# An antibody meets a lysine between two acids

A lysine flanked by an aspartate and, two places on, a glutamate marks this site on a dinitrogenase iron-molybdenum cofactor biosynthesis domain-containing protein from the TACK group. The binder is an antibody Fv, numbered sequentially along each chain. Structures and outcomes here all come from computation, with nothing measured experimentally.

Target: MKYLIPLQENSGITSRISFHFGRSPYYAIVTHDQSADKIEMEIRSISSISHGELCGAGDLVEKAGVDAVIVKGIGPKAIQILRERGVKIYMTSSESLNQVIEEIKTGKLRSAGGDVLCR

Starting Fv: VH: QVQLQQSGAELARPGASVKLSCKASGYTFNNFYISWVKQRTGQGLEWIGENLPILGETYHNEKFRGKATLTADKSSSTAYVQLSSLTSEDSAVYFCARHSVLRGVHYWGQGTLVTVSA VL: DVLMTQTPLSLPVSLGDQASISCRSSQSLLDRKGNNRLEWYLQKPGQSPKLLIYKASNRASGVPDRFSGSGSGTDFTLKISRVEAEDLGVYYCFQNLQRPETFGGGTKLEIK

A model of the two together, with the target as the first chain:
């Protein structure tokens, strides 16, 4: 299963999770092979992925073929777009990418319930 | 381009230890498993184990527990296997490989010959 | 551990022949997404192994279409429709469903 996680920075696994899904400077792409319990990870910047496209995060979702996003917050328009594309949305209270990876590996991801909105 | 460059051949005596290296280039070393594979002369392939540098996770085939120790140096993009208490059974070619999870892209080092001789 | 059994151990052929190599696993190689976690490798003398087939049936980049993989669960087959001299060597099946990851014993494709 392939996850997209918005980041404030690129400090490897210590990178802080961004509150802004659509406007983050960096994104982690984490692939979890659940059967073999294996992880692969890549961190990309918006400038290295998009050349002036307005939907950088949305473009990355499609080009990387992500199955889900893991976010601290997400707006209602982004929720609608992701659900229409069949992309799962998980919420996290974790502060760092390392903590999110542990949530993935242990299966302790929390689905976005109904009316959760980013402020 | 992705490249895995392994250290040169080793000639060792029984009871010694050797440390083989595998230097990666052309990709972000920390983000992918490096695996090690043993091949005795004229014999098949055996998976020794793997390491994921970014998480510091190492998995050994139980057959090689105590024999092979896998490490990685993230700053030099180099994976290592240390073979201890060498016997003639350890004489083999040792390969490192980068495996993609679920992708059909695999990269192999050229192999390192270890010869254990009295 | 998943035991991988290849047959035959040696397969003598003439150039242009069809060749067929069997691999059986001691347990199913289907993952939770329905992918068969089986790979085929060719190792030529003095060389590193080269990936031919992944997920039982997908050809790796640059692999000629005379190579095809088939099978599911515990029974898998590699076929070569017309053997060329560059195809000679030892073929291994390999499972990456669970640790320890394991190879088959190998099948030597050689000239009669």
């Amino acid at each position: 299963m392939k996850y997209l996680i918005p980041l404030q920075e690129n400090s490897g696994i210590t990178s802080r999770i961004s509150f802004h899904f659509g406007r983050s400077p960096y994104y982690a792409i984490v692939t979890h092979d659940q059967s073999a319990d294996k992880i692969e990870m890549e961190i990309r910047s918006i400038s290295s992925i998009s050349h002036g496209e307005l939907c950088g995060a949305g473009d990355l979702v499609e080009k990387a073929g992500v199955d889900a996003v893991i976010v601290k917050g997400i707006g209602p328009k982004a929720i609608q777009i992701l659900r229409e594309r069949g992309v799962k949305i998980y919420m996290t209270s974790s502060e760092s990418l390392n903590q999110v990876i542990e949530e993935i590996k242990t299966g302790k991801l929390r689905s976005a319930g109904g009316d959760v909105l980013c402020r | 381009q992705v490249q895995l460059q392994q250290s040169g051949a080793e000639l060792a005596r029984p009871g010694a230890s050797v440390k083989l290296s595998c230097k990666a280039s052309g990709y972000t070393f920390n983000n992918f498993y490096i695996s090690w594979v043993k091949q005795r002369t004229g014999q098949g392939l055996e998976w020794i184990g793997e390491n994921l540098p970014i998480l510091g996770e190492t998995y050994h085939n139980e057959k090689f527990r105590g024999k092979a120790t896998l490490t990685a140096d993230k700053s030099s993009s180099t994976a290592y296997v240390q073979l201890s208490s060498l016997t003639s059974e350890d004489s083999a070619v040792y390969f490192c490989a980068r495996h993609s999870v679920l992708r059909g892209v695999h990269y192999w080092g050229q192999g390192t010959l270890v010869t254990v001789s009295a | 551990d998943v035991l991988m059994t290849q047959t035959p151990l040696s397969l003598p052929v003439s150039l242009g022949d069809q060749a067929s190599i069997s691999c059986r696993s001691s347990q199913s190689l289907l993952d939770r997404k329905g992918n068969n976690r089986l790979e085929w490798y060719l190792q030529k003398p003095g060389q590193s192994p080269k990936l031919l087939i992944y997920k039982a049936s997908n050809r790796a980049s640059g692999v000629p279409d005379r190579f095809s993989g088939s099978g599911s669960g515990t029974d898998f087959t590699l076929k070569i429709s017309r053997v060329e001299a560059e195809d000679l060597g030892v073929y291994y099946c390999f499972q990456n469903l669970q640790r320890p990851e394991t190879f088959g014993g190998g099948t030597k494709l050689e000239i009669k």

Antibody residues carry a VH or VL prefix; all others belong to the target. Each mutant is compared with the baseline, the best design so far.

## VH p.Glu57Asp + VL p.Leu97Ile

VH Glu57 forms a salt bridge with Lys105, while VL Leu97 grazes Ser35 and Ala36. Do conservative swaps matter?

The prediction is essentially unchanged, and the baseline stays. The shorter acid still reaches Lys105, suggesting that either length serves. Elsewhere, VH Leu102 meets Thr31 and VL Arg32 loses its hydrogen bond to Ser35.

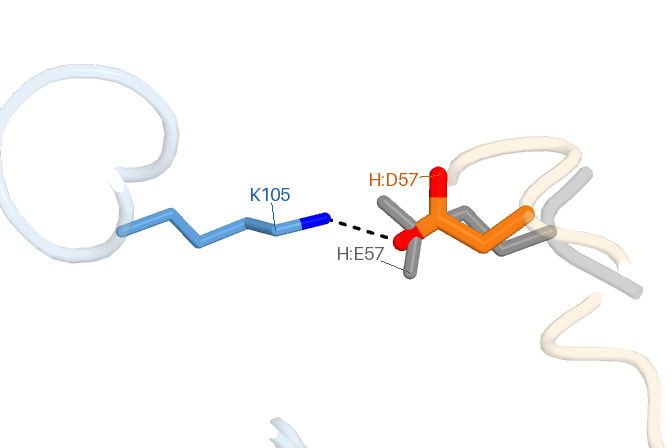
VH p.Glu57Asp beside Lys105, with the old side chain gray, the new one orange and the target blue. Each close-up shows one of several predicted models, with close polar atoms joined by dashes; the text counts only contacts that most of the models share.

## VH p.Val101Phe

VH Val101, in CDR-H3, rests against Asp33, Lys38 and Glu40, and its backbone hydrogen-bonds to Glu40. What does a ring do here?

It makes little predicted difference and is not kept. Phenylalanine preserves those contacts and adds Thr31, so extra reach alone appears insufficient.

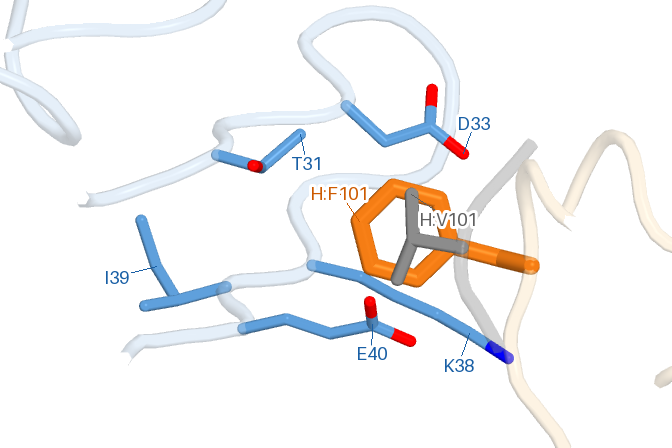
VH p.Val101Phe with Thr31, Asp33, Lys38 and Glu40.

## VH p.Asn31Asp + p.Tyr59Trp + VL p.Leu97Val + p.Arg99Tyr

VH Asn31 hydrogen-bonds to Met41's backbone, and VL Arg99 to those of Ala36 and Asp37. VH Tyr59 skims Asp37 and Lys105; VL Leu97 skims Ser35 and Ala36. What happens when all four change?

A large predicted loss rules the mutant out, and it cannot be placed reliably on the target. Disturbed backbone hydrogen bonds could be responsible, but no mutation is isolated.

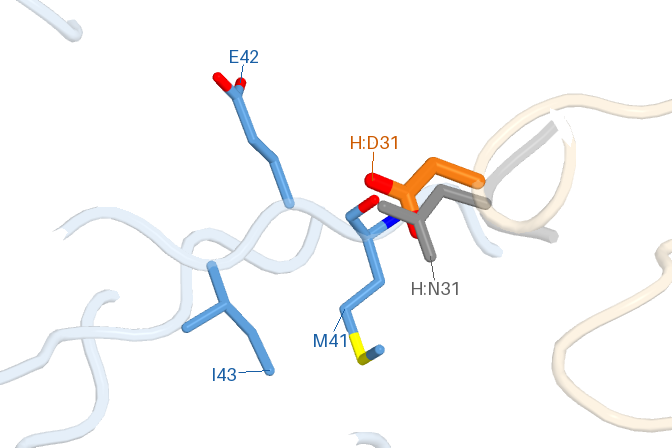
VH p.Asn31Asp laid onto the baseline's pose, near Met41, Glu42 and Ile43.

## VH p.Phe32Tyr + p.Val101Ile

VH Phe32 lies against Glu40, which VH Val101 touches along with Asp33 and Lys38. How do slightly larger side chains fare?

They bring a predicted gain and become the baseline. Tyrosine stays against Glu40, while isoleucine keeps valine's contacts and adds Thr31. It may cover the strand surface more snugly, though the credit belongs to the pair.

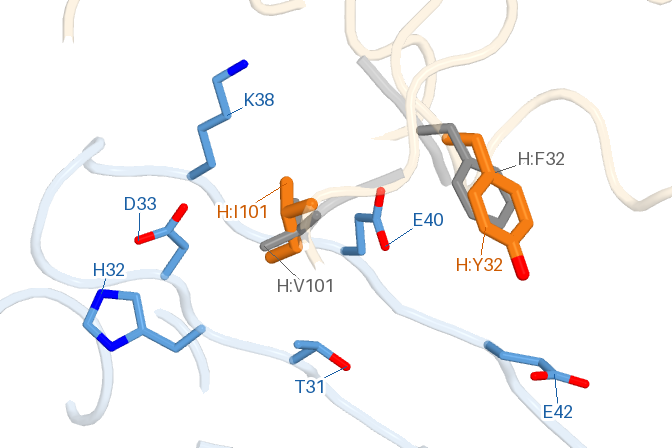
VH p.Phe32Tyr + p.Val101Ile with Thr31, Asp33, Lys38 and Glu40.

## VH p.Asn31Ala + p.Tyr32Arg + p.Ile101Val + VL p.Asp31Tyr

VH Asn31 holds Met41, VH Tyr32 touches Glu40, VH Ile101 spans Thr31, Asp33, Lys38 and Glu40, and VL Asp31 brushes Ser35. How does this combination do?

The predicted loss is large, with no dependable pose, so the baseline stands. Valine was tolerated earlier, which shifts suspicion toward the other mutations, including the loss of VH's ring beside Glu40.

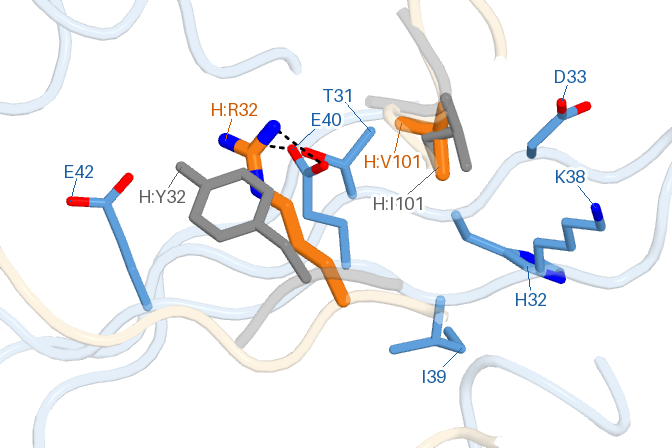
VH p.Tyr32Arg + p.Ile101Val with Thr31, Asp33, Lys38 and Glu40.

## VH p.Ile54Leu

VH Ile54, in CDR-H2, sits against hydrophobic Ile13 and Met41. Does moving a methyl branch register?

Yes, as a predicted gain that is carried forward. Leucine has the same partners, so the contacts leave this unexplained; branching farther from the backbone may simply fit better.

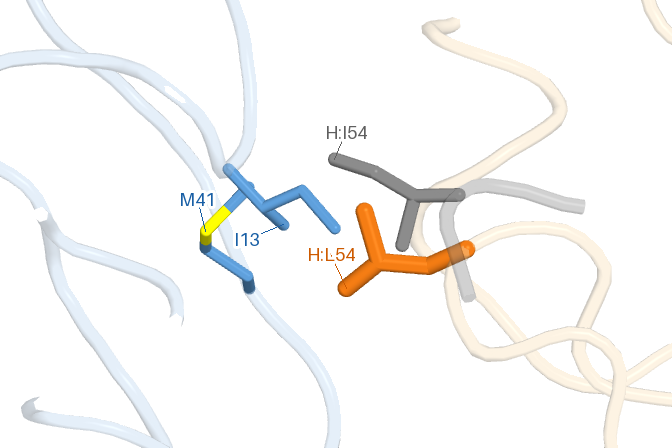
VH p.Ile54Leu against Ile13 and Met41.

## VH p.Tyr32Phe + VL p.Glu101Arg

VH Tyr32 contacts Glu40, and VL Glu101 makes a salt bridge with Lys38. What follows from dropping a hydroxyl and reversing a charge?

The mutant is discarded after a large predicted loss, its placement uncertain. The starting design accommodated phenylalanine, so the likelier cause is repulsion between the new arginine and Lys38.

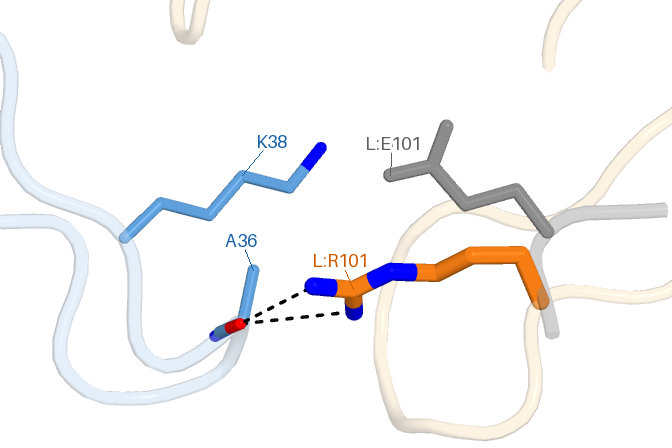
VL p.Glu101Arg near Ala36 and Lys38.

## VH p.Leu54Phe + p.Tyr59Leu + p.Ser100Gly + VL p.Leu97Ile

VH Leu54 contacts Ile13 and Met41. The others touch lightly: VH Tyr59 at Asp37, VH Ser100 at Glu40, and VL Leu97 at Ser35 and Ala36. What is their combined effect?

It is a predicted loss, leaving the baseline in place. Phenylalanine additionally reaches target Ile101, but VH Leu59 has no lasting contact and VH Glu57 now sits near the like-charged Asp37. Repulsion, ring bulk or glycine's flexibility could each contribute.

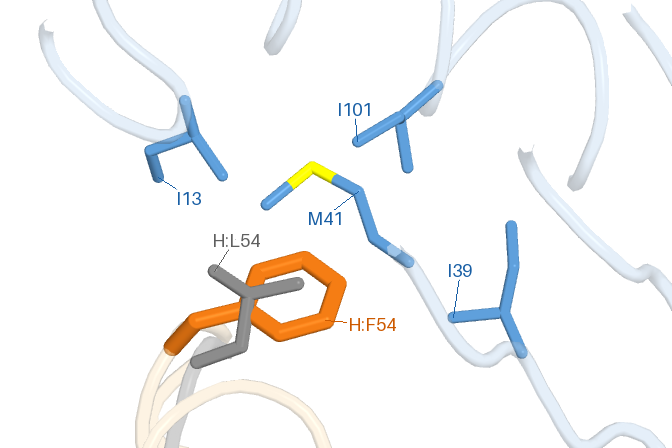
VH p.Leu54Phe among target Ile13, Ile39, Met41 and Ile101.

## VH p.Leu52Ser + VL p.Arg32Ser + p.Arg37Lys + p.Glu101Phe

VH Leu52 grazes Ile39, and VL Arg32 grazes Gln34 and Ser35. Salt bridges link VL Arg37 to Asp33 and VL Glu101 to Lys38. Where do these mutations lead?

They lead to a predicted gain and a new baseline. VL Lys37 retains the Asp33 bridge and hydrogen-bonds to Ser35, VL Phe101 leans on Ala36 and Lys38, and the serines contribute little contact. VL Leu97's backbone now hydrogen-bonds to Ser35 and Ala36. A closer fit to this loop plausibly outweighs the lost bridge, though individual contributions are unknown.

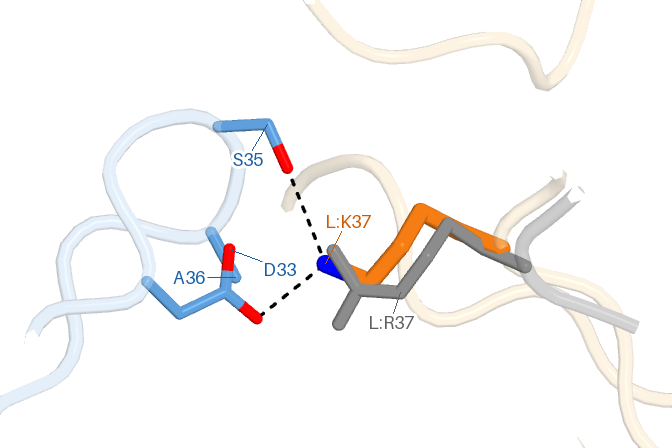
VL p.Arg37Lys with Asp33, Ser35 and Ala36.

## VH p.Arg103Lys

VH Arg103 has no persistent target contact in this baseline. Does the choice of positive side chain matter?

The prediction holds level, and arginine stays. Lysine also makes no lasting contact, consistent with a position outside the interface.

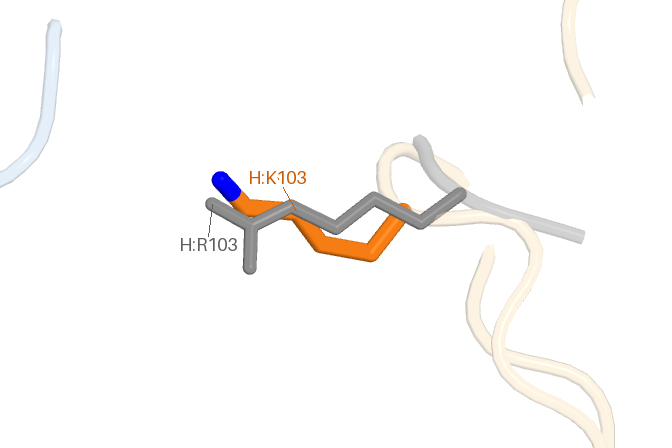
VH p.Arg103Lys, with no target residue close enough to draw.

## VH p.Leu54Thr + VL p.Ser32Tyr

VH Leu54 covers Ile13 and Met41, while VL Ser32 just reaches Gln34. What if one shrinks and the other grows?

The pair gives a predicted loss and is dropped. Tyrosine contacts Gln34 and hydrogen-bonds to Met1's backbone, but threonine loses Ile13. The links from VL Lys37 to Ser35 and the salt bridge from VL Arg99 to Asp37 also go. Poorer hydrophobic coverage is one possible cause.

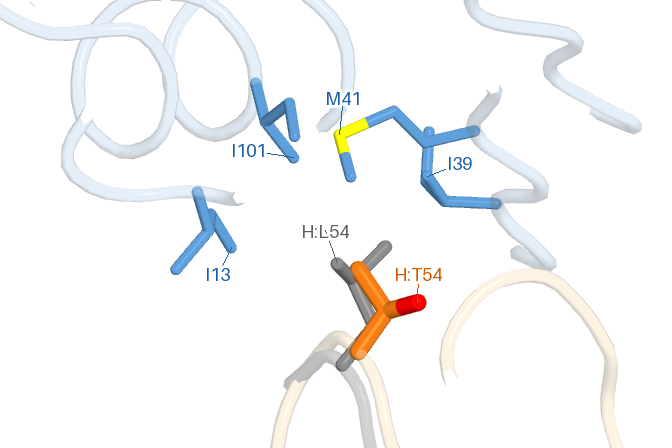
VH p.Leu54Thr among target Ile13, Ile39, Met41 and Ile101.

## VH p.Tyr33Phe + p.Leu54Asp

VH Tyr33 lies along Lys38 and Ile39, hydrogen-bonding to the latter's backbone; VH Leu54 meets Ile13 and Met41. How does redistributing polarity play out?

With a large predicted loss and no trustworthy pose, the mutant is set aside. Removing the hydroxyl forfeits a hydrogen bond, and aspartate brings charge to a greasy patch. Either could be costly.

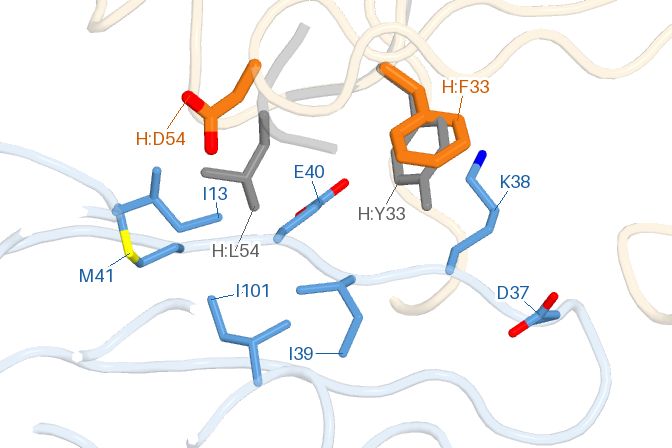
VH p.Tyr33Phe + p.Leu54Asp laid onto the baseline's pose, near Ile13, Lys38, Ile39 and Met41.

## VH p.Glu50Tyr

VH Glu50 forms a salt bridge with Lys38. Can an aromatic stand in?

No: this mutation alone causes a large predicted loss, leaves the pose uncertain and is rejected. With VL Glu101 already gone, Lys38 may depend on this acid, although tyrosine's bulk could also interfere.

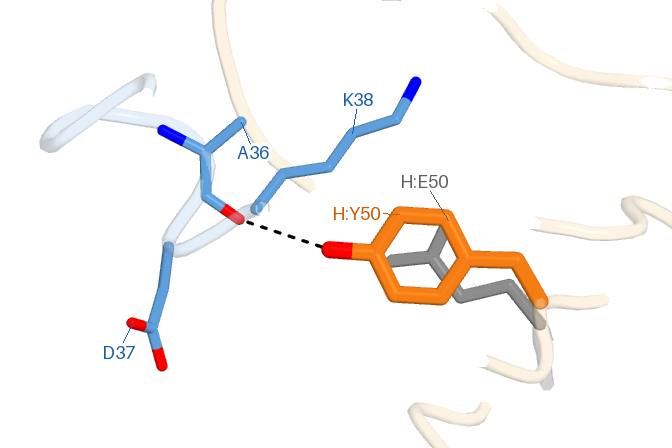
VH p.Glu50Tyr near Ala36, Asp37 and Lys38.

## VH p.Ile101Phe

VH Ile101 now touches Thr31, Asp33, Lys38, Ile39 and Glu40, with a backbone hydrogen bond to Glu40. How does phenylalanine compare in this setting?

It yields a predicted loss, so isoleucine remains. The Ile39 contact and Glu40 hydrogen bond disappear, as do bonds to Met41, Ser35 and Asp37 elsewhere. Phenylalanine matched valine earlier, but here it seems to seat the loop less well than isoleucine.

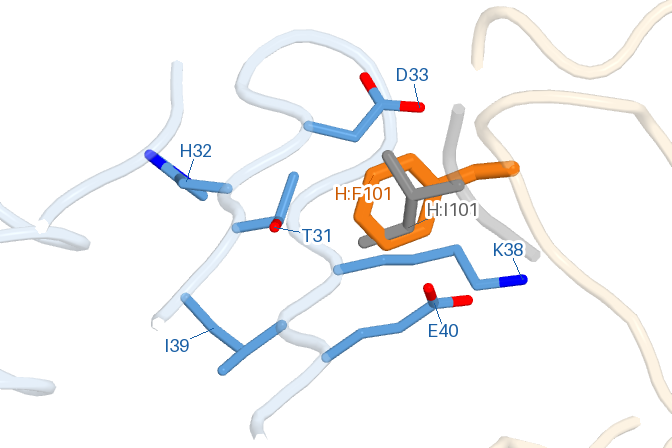
VH p.Ile101Phe with Thr31, Asp33, Lys38, Ile39 and Glu40.

## VL p.Arg99Asn

VL Arg99 hydrogen-bonds to the Ala36 and Asp37 backbones and forms a salt bridge with Asp37. What does a shorter, neutral residue manage?

A predicted loss keeps arginine in the baseline. Asparagine makes no sustained contact, presumably lacking the reach and charge, and VH Asn31 also lets go of Met41.

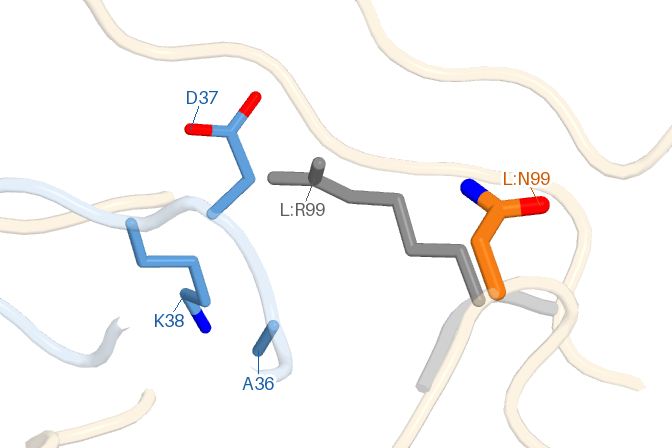
VL p.Arg99Asn near Ala36, Asp37 and Lys38.

## VH p.Ile101Tyr

VH Ile101 spans the surface from Thr31 to Glu40, hydrogen-bonding to the latter through its backbone. Does a polar ring suit it?

Tyrosine produces a predicted loss and is not adopted. It only brushes Asp33 and Glu40, without the hydrogen bond, suggesting that the longer side chain cannot settle here.

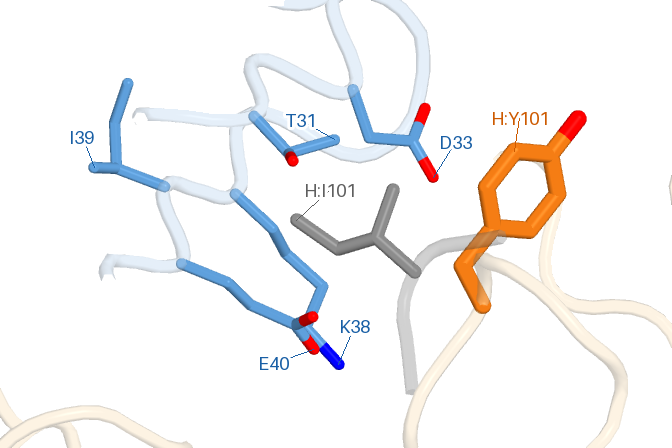
VH p.Ile101Tyr with Thr31, Asp33, Lys38, Ile39 and Glu40.

## VL p.Ala60Glu

VL Ala60, in CDR-L2, has no regular contact with the target. What does adding an acid do?

It earns a predicted gain and joins the baseline. Glutamate makes no steady contact either, and VH Asn31 loses its hold on Met41, so the contacts do not account for the result.

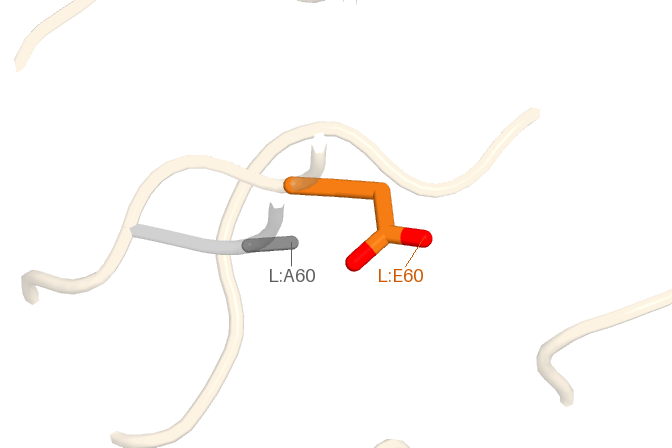
VL p.Ala60Glu, with no target residue near enough to show.

## The resulting Fv

The best design carries VH p.Phe32Tyr + p.Leu52Ser + p.Ile54Leu + p.Val101Ile and VL p.Arg32Ser + p.Arg37Lys + p.Ala60Glu + p.Glu101Phe. It shows a large predicted gain over the start, with a confidently modelled interface.

Final Fv: VH: QVQLQQSGAELARPGASVKLSCKASGYTFNNYYISWVKQRTGQGLEWIGENSPLLGETYHNEKFRGKATLTADKSSSTAYVQLSSLTSEDSAVYFCARHSILRGVHYWGQGTLVTVSA VL: DVLMTQTPLSLPVSLGDQASISCRSSQSLLDSKGNNKLEWYLQKPGQSPKLLIYKASNRESGVPDRFSGSGSGTDFTLKISRVEAEDLGVYYCFQNLQRPFTFGGGTKLEIK

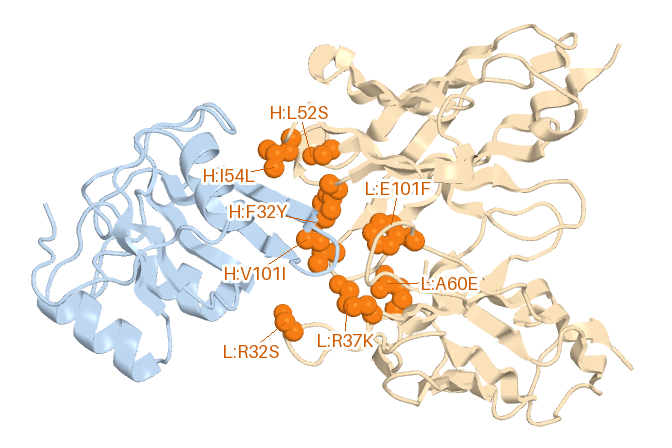
The final complex, with the target pale blue, the binder pale orange and mutated side chains as orange spheres.

## What this target wants

The predictions favor an acid at VH 50 for Lys38, and arginine at VL 99 for the Ala36 and Asp37 backbones. They prefer medium-sized aliphatic side chains on either side: leucine at VH 54 over Ile13 and Met41, and isoleucine at VH 101 across Thr31, Asp33, Lys38 and Glu40.

Less directly, they support tyrosine at VH 33 for Ile39's backbone, a ring at VH 32 beside Glu40, and phenylalanine at VL 101 against Ala36. Complementary charges complete the modelled site: an acid at VH 57 for Lys105, VL Lys37 for Asp33 and VL Lys33 for Asp67.

They argue against replacing VH Ile101 with a ring, VH Glu50 with tyrosine or VL Arg99 with asparagine. Positive charge facing Lys38 at VL 101 and polar residues at VH 54 also look unfavorable, though both appear only alongside other mutations.